Interviewer: The target is a hemerythrin family protein from a Rhodospirillales bacterium: MALIIWDQAYSVGIKALDADHIVIASLINHVDDAKQAATDEATVGSILSALIAYAGTHFRREERMMIDAGYADVERHREEHRLLEEQLVELHEAYARTPDPNLSQEIMELLRFWLVEHILKVDRRYVPSLRAAGLR

The starting nanobody, numbered sequentially along its chain, is: EVQLVESGGGLVQPGGSLRLSCAASGYTFSLSNEGWYRQAPGKGREFVAAIVFYGSTDYADSVKGRFTISRDNSKNTVYLQMNSLRAEDTAVYYCAASQSWRYNFDYWGQGTQVTVSS

Backbone model:
Amino acid sequence: MALIIWDQAYSVGIKALDADHIVIASLINHVDDAKQAATDEATVGSILSALIAYAGTHFRREERMMIDAGYADVERHREEHRLLEEQLVELHEAYARTPDPNLSQEIMELLRFWLVEHILKVDRRYVPSLRAAGLR
Amino acid sequence: EVQLVESGGGLVQPGGSLRLSCAASGYTFSLSNEGWYRQAPGKGREFVAAIVFYGSTDYADSVKGRFTISRDNSKNTVYLQMNSLRAEDTAVYYCAASQSWRYNFDYWGQGTQVTVSS
């Protein structure tokens, strides 16, 4: 019973970025599965740390592609990544200080929001530029 | 420049309802946390409700079940629906915004008066 069921509507049509988004969705589902089966918050916290690190790596890859393709609004897009990352880091640091199922659930809600809203609304804006630069 | 402008305050009878609005500009509203605080005469500012940009909400115990915070990112606006109002709810209500996690609110509106009186 996946929290996030991947839908083709989430695709940005760029293979490397779609693969990243699919991996992130799968990791979110793994955290959710671990929480439902959860024995302790330390195990959940370790998976969350890995997910957060992967999301950051994905942001850097996405930004590099946008820069290389000459996407005009790259600075605005990077600012949105920075803001999302700052919220995620602060929330995760609060969780690390006081492991709490409510905090780990809130991190999951933030990640789900990012996957759905950022991909569907913000990431689509770069697609014409990346395609014009030959990325598929 | 960040601006937060509250509206919708007024005089209402006990048991009545009001809806406050806060129009925001000058920051990335869709990725910011929003909140409402209130200050009664002679008292300190007190937390009322907050909503994070990804949807989670929190309420002061004194307003749970009566007040509802919501947001509309397309209008850069946060709302406070206040039902079953009591005399104790009389205060100046302030909108607040933060781009930090939780309730480290950095930006504040000028406030709107809510008066609950027979």

Designer: All structures and outcomes here are computed, and none has been confirmed by experiment.

Interviewer: Y54M/W101I changes Tyr54 in CDR2, which hydrogen-bonds to target Glu106 and lies against Glu109, Leu110 and Phe113, and Trp101 in CDR3, which covers target Glu90, Leu91 and Ala94. Is predicted binding worse?

Designer: Yes, far worse, with no reliable placement on the target. Losing both aromatic rings may remove too much contact. The starting design remains our template, the best so far.

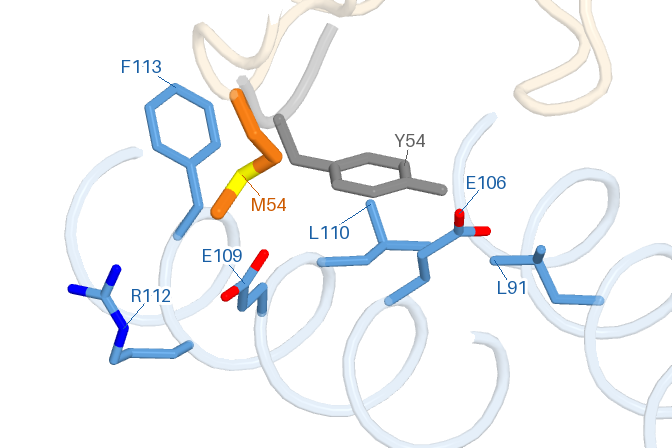
Y54M near target Glu106, Leu110 and Phe113, with the old side chain gray, the new one orange and target residues blue. The close-ups each come from a single predicted structure, whose polar contacts are dashed; some don't hold up in repeat predictions, and the text doesn't count them.

Interviewer: In L31T/S100F, CDR1's Leu31 rests on target Glu80, Leu83 and Leu84, while CDR3's Ser100 hydrogen-bonds through its backbone to target Gln87. Is the prediction gain, loss or neutral?

Designer: A large loss, without a dependable pose. Polar threonine may suit those leucines poorly, or phenylalanine may crowd the loop.

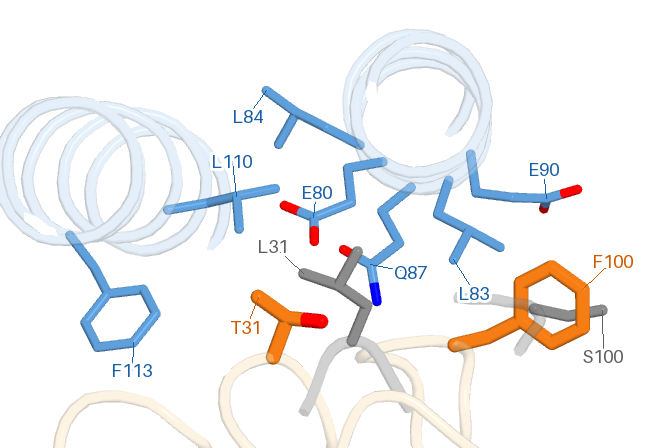
L31T/S100F with target Leu83, Leu84 and Gln87.

Interviewer: F53P/Q99L replaces CDR2's Phe53, against target Leu84, Gln87, Leu110 and Phe113, and CDR3's Gln99, which touches target Leu83 and makes a backbone bond to Gln87. Is the modelled association less stable?

Designer: Yes, much less, and the pose is uncertain. Proline probably leaves that hydrophobic patch uncovered and may distort the loop, though Leu99 could contribute.

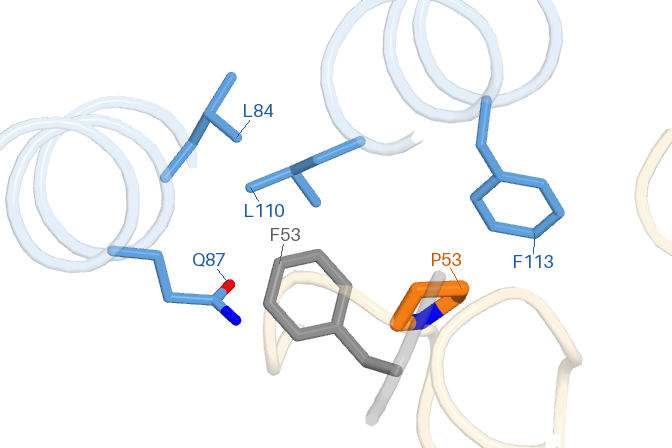
F53P with target Leu84, Gln87, Leu110 and Phe113.

Interviewer: Y54I/S100R again changes the tyrosine bonded to target Glu106 and the serine beside target Gln87. Would that be a predicted gain or loss?

Designer: A large loss, with no convincing complex. Isoleucine lacks tyrosine's flat face and hydroxyl, which may matter, but the long arginine could also be responsible.

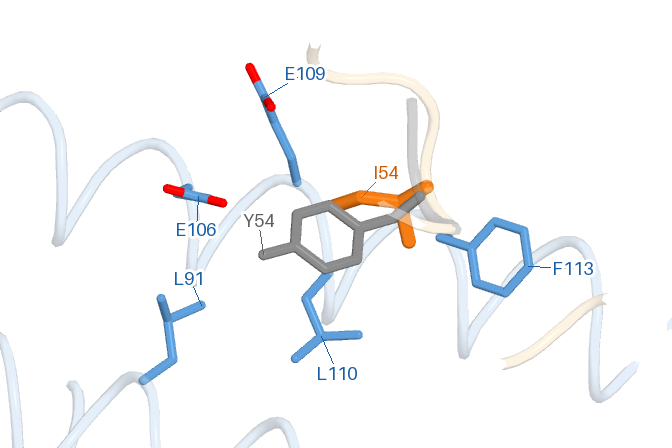
Y54I laid onto the template's pose, near target Glu106, Leu110 and Phe113.

Interviewer: S100H/W101V changes neighbours whose backbones bond to target Gln87 and Glu90, with Trp101 also covering Leu91 and Ala94. Do the predictions say it favours binding?

Designer: It favours it, and becomes the template. His100 only grazes target Gln87 and Glu90, Val101 rests on Glu90, and the binder's Leu31 gains a backbone bond to Gln87. Fewer CDR3 contacts don't explain an improvement, though the nanobody may sit better overall.

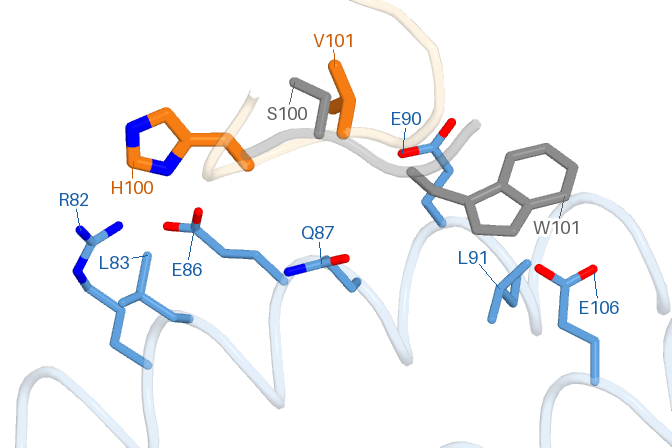
S100H/W101V with target Gln87, Glu90 and Leu91.

Interviewer: L31Y/R102Y replaces the leucine on target Glu80, Leu83 and Leu84, and CDR3's Arg102, which forms a salt bridge with target Glu106. Is predicted binding worse than the template's?

Designer: Yes, far worse, and no pose is trustworthy. Tyrosine may be too bulky at 31. The charge pair goes too, so the cause is unclear.

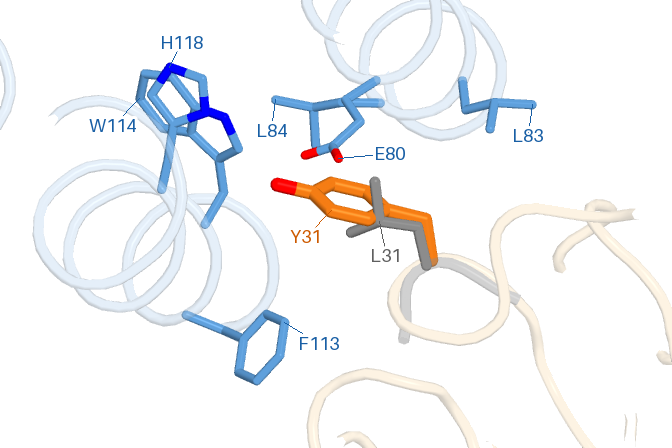
L31Y with target Glu80, Leu83, Leu84 and Phe113.

Interviewer: T28I/L31V changes CDR1's Thr28, which touches only target Leu83, and that same Leu31. How would you label the predicted effect?

Designer: A gain, and both changes carry forward. Ile28 spreads across target Arg76, Glu79, Glu80 and Leu83. Val31 gives up Leu84 but keeps Glu80, Leu83 and the backbone bond to Gln87. Isoleucine plausibly helps by covering the carbon stems of those charged side chains.

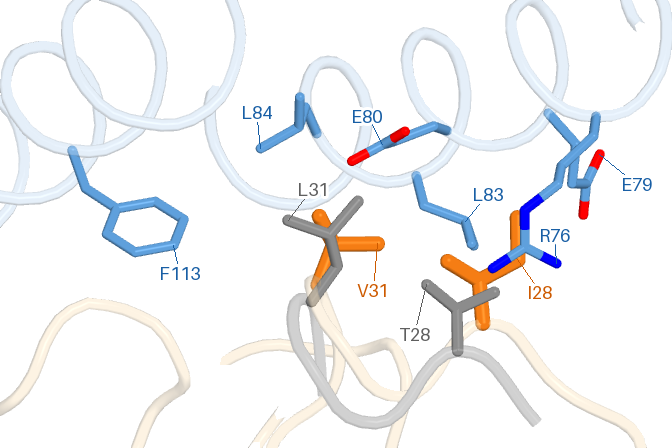
T28I/L31V with target Arg76, Glu79, Glu80 and Leu83.

Interviewer: I28H/N33T replaces that isoleucine and CDR1's Asn33, which hydrogen-bonds to target Gln87. Does the computed association become less stable?

Designer: Yes, less stable. His28 touches the same residues as isoleucine, while Thr33 makes no lasting contact. The lost hydrogen bond could explain it, as could a more polar side chain at 28.

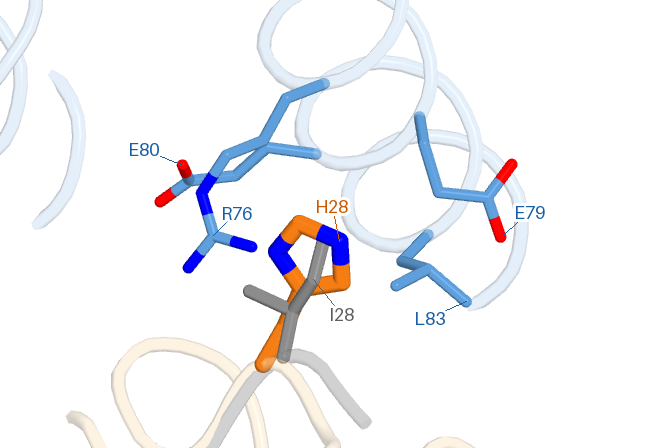
I28H with target Arg76, Glu79, Glu80 and Leu83.

Interviewer: N33E/F53A changes the asparagine bonded to target Gln87 and the ring against target Leu84, Leu110 and Phe113. Is a gain or a loss expected?

Designer: A large loss, with no reliable docking. Alanine probably leaves a hydrophobic gap, and glutamate brings negative charge toward an already acidic surface.

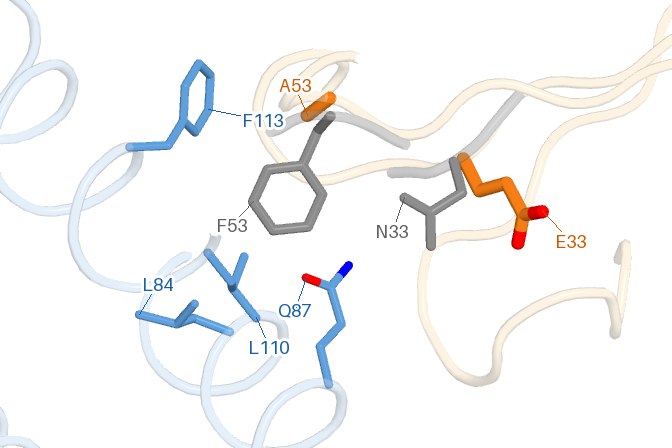
N33E/F53A with target Leu84, Gln87, Leu110 and Phe113.

Interviewer: F53W/S56A changes that ring and CDR2's Ser56, which hydrogen-bonds to target Glu109. Is binding predicted to be favoured or disfavoured?

Designer: Neither, it seems, so the template stays. Trp53 keeps the hydrophobic contacts, reaches target Trp114 and bonds to Gln87, as does the binder's Gln99 backbone. But Ala56 loses its contact, the binder's Asn33 loses its bond, and Tyr54 and His100 slip off target Glu109 and Glu90, respectively. These shifts may cancel.

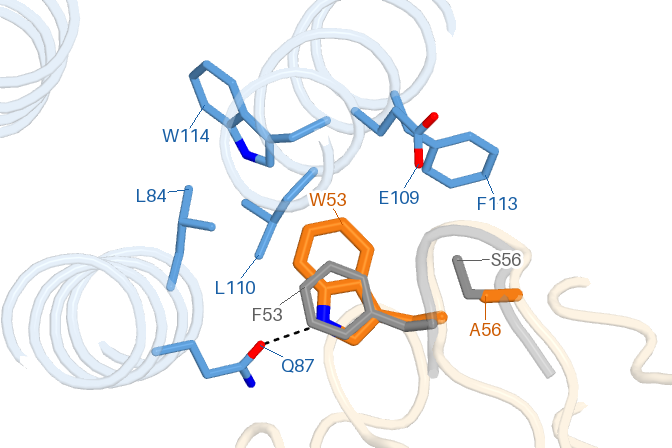
F53W/S56A with target Gln87, Glu109, Phe113 and Trp114.

Interviewer: Y54W/R102S replaces the tyrosine on target Glu106, Glu109, Leu110 and Phe113, and Arg102, which now only brushes target Leu103. Is this variant predicted to bind worse?

Designer: No, better, and it becomes the template. Trp54 keeps the Glu106 hydrogen bond and the other packing, and adds target Leu91. The binder's Ser56 now bonds to Glu106, while Ser102 skims target Glu90. The broader ring likely helps, though its effect isn't isolated.

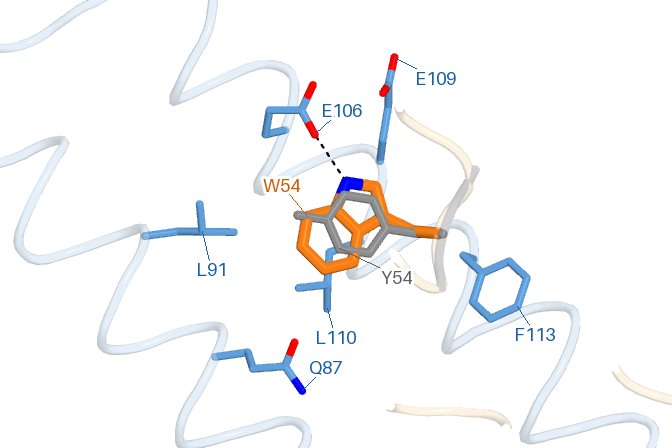
Y54W with target Leu91, Glu106, Leu110 and Phe113.

Interviewer: In H100L/V101L, His100 now hydrogen-bonds to target Glu90, and Val101 lies against target Gln87, Glu90 and Leu91, with a backbone bond to Glu90. Gain, loss or neutral in the prediction?

Designer: A large loss, and the pose is unresolved. Leucine at 100 has no side-chain donor for the glutamate, which may matter. Size alone can't explain trouble at 101, since tryptophan fits there in the starting design.

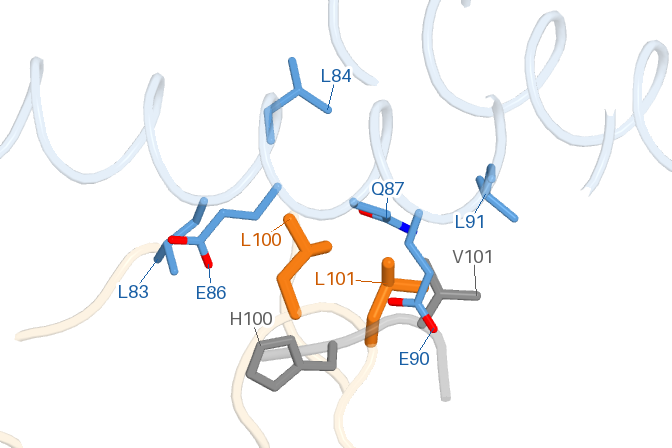
H100L/V101L with target Gln87, Glu90 and Leu91.

Interviewer: F53N/W54H changes both CDR2 rings, which share target Leu110 and Phe113. Is the association expected to be less stable?

Designer: Yes, far less, with no credible placement. Smaller, more polar side chains probably cover that hydrophobic surface poorly.

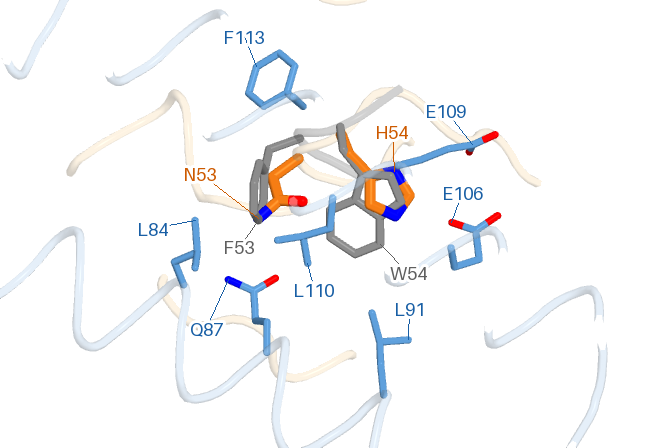
F53N/W54H laid onto the template's pose, near target Leu110 and Phe113.

Interviewer: F53L/S56D replaces the ring on target Gln87, Leu110 and Phe113, and the serine bonded to target Glu106. Would the prediction be a gain or a loss?

Designer: A large loss, again without a dependable pose. Aspartate would likely repel the nearby glutamates, and leucine may not replace a flat aromatic face.

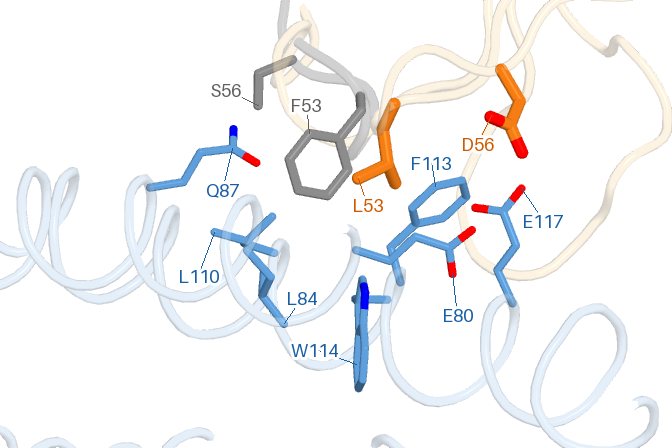
F53L/S56D with target Gln87, Leu110 and Phe113.

Interviewer: S30R/S102R changes two lightly engaged serines, CDR1's Ser30 near target Glu80 and Phe113, and Ser102 near target Glu90. Does it favour predicted binding?

Designer: It disfavours it, despite salt bridges from Arg30 to target Glu80 and Arg102 to target Glu106. Arg30 also touches target Val122 but approaches the positively charged Arg125. The binder's Val31 loses its bond to target Gln87, although Trp54 gains contact there, and His100 trades target Glu90 for bonds to Glu86 and Gln87. Repulsion and rearrangement may outweigh the new charge pairs.

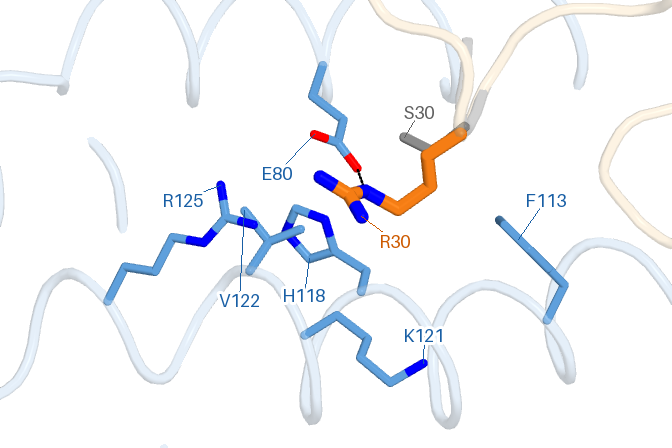
S30R with target Glu80, Val122 and Arg125.

Interviewer: I28Y/S30K replaces the isoleucine across target Arg76, Glu79, Glu80 and Leu83, and the same Ser30. Is predicted binding worse?

Designer: Yes, far worse, with no reliable pose. Tyrosine may fit that surface poorly, and lysine could meet the same repulsion suspected for arginine.

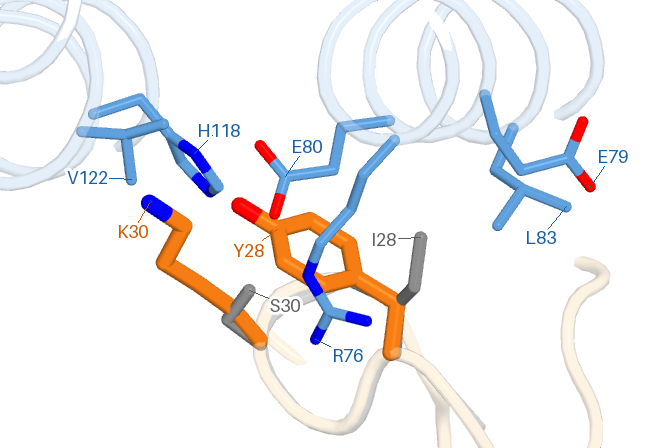
I28Y/S30K laid onto the template's pose, near target Arg76, Glu80 and Leu83.

Interviewer: Which design comes out best overall?

Designer: The one carrying T28I/L31V/Y54W/S100H/W101V/R102S. Its predicted binding is far better than the starting design's, with a moderately confident interface: EVQLVESGGGLVQPGGSLRLSCAASGYIFSVSNEGWYRQAPGKGREFVAAIVFWGSTDYADSVKGRFTISRDNSKNTVYLQMNSLRAEDTAVYYCAASQHVSYNFDYWGQGTQVTVSS

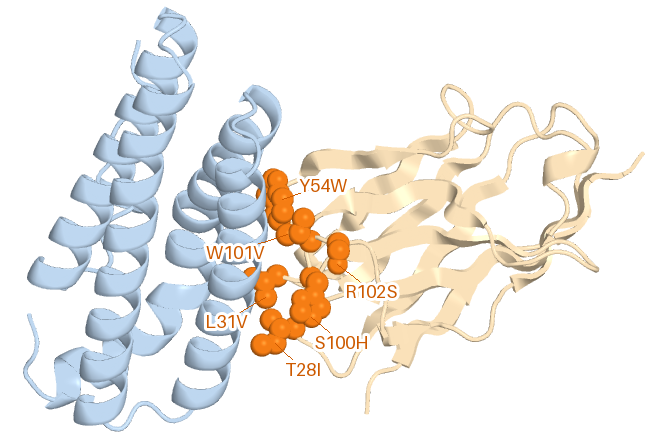
The final complex, with the target pale blue, the binder pale orange and changed side chains as orange spheres.

Interviewer: What does this target want from a binder?

Designer: Every variant pairs its changes, so preferences at single positions are inferences. On this helical face, the predictions favour large aromatics at binder positions 53 and 54, over target Leu110 and Phe113, with tryptophan at 54 also reaching Leu91 and bonding to Glu106. They favour compact hydrophobic residues, Ile28 and Val31, against target Leu83.

The polar contacts come from the binder's Asn33 and Val31 backbone to target Gln87, Ser56 to target Glu106, and His100 and the Val101 backbone to target Glu90. Val101 also packs against target Leu91.

The predictions argue against small or non-aromatic residues at 53 and 54, tyrosine at 28 or 31, acids at 33 or 56, and positive charge at 30. Even on this glutamate-rich surface, they favour close packing and preserved hydrogen bonds over added salt bridges.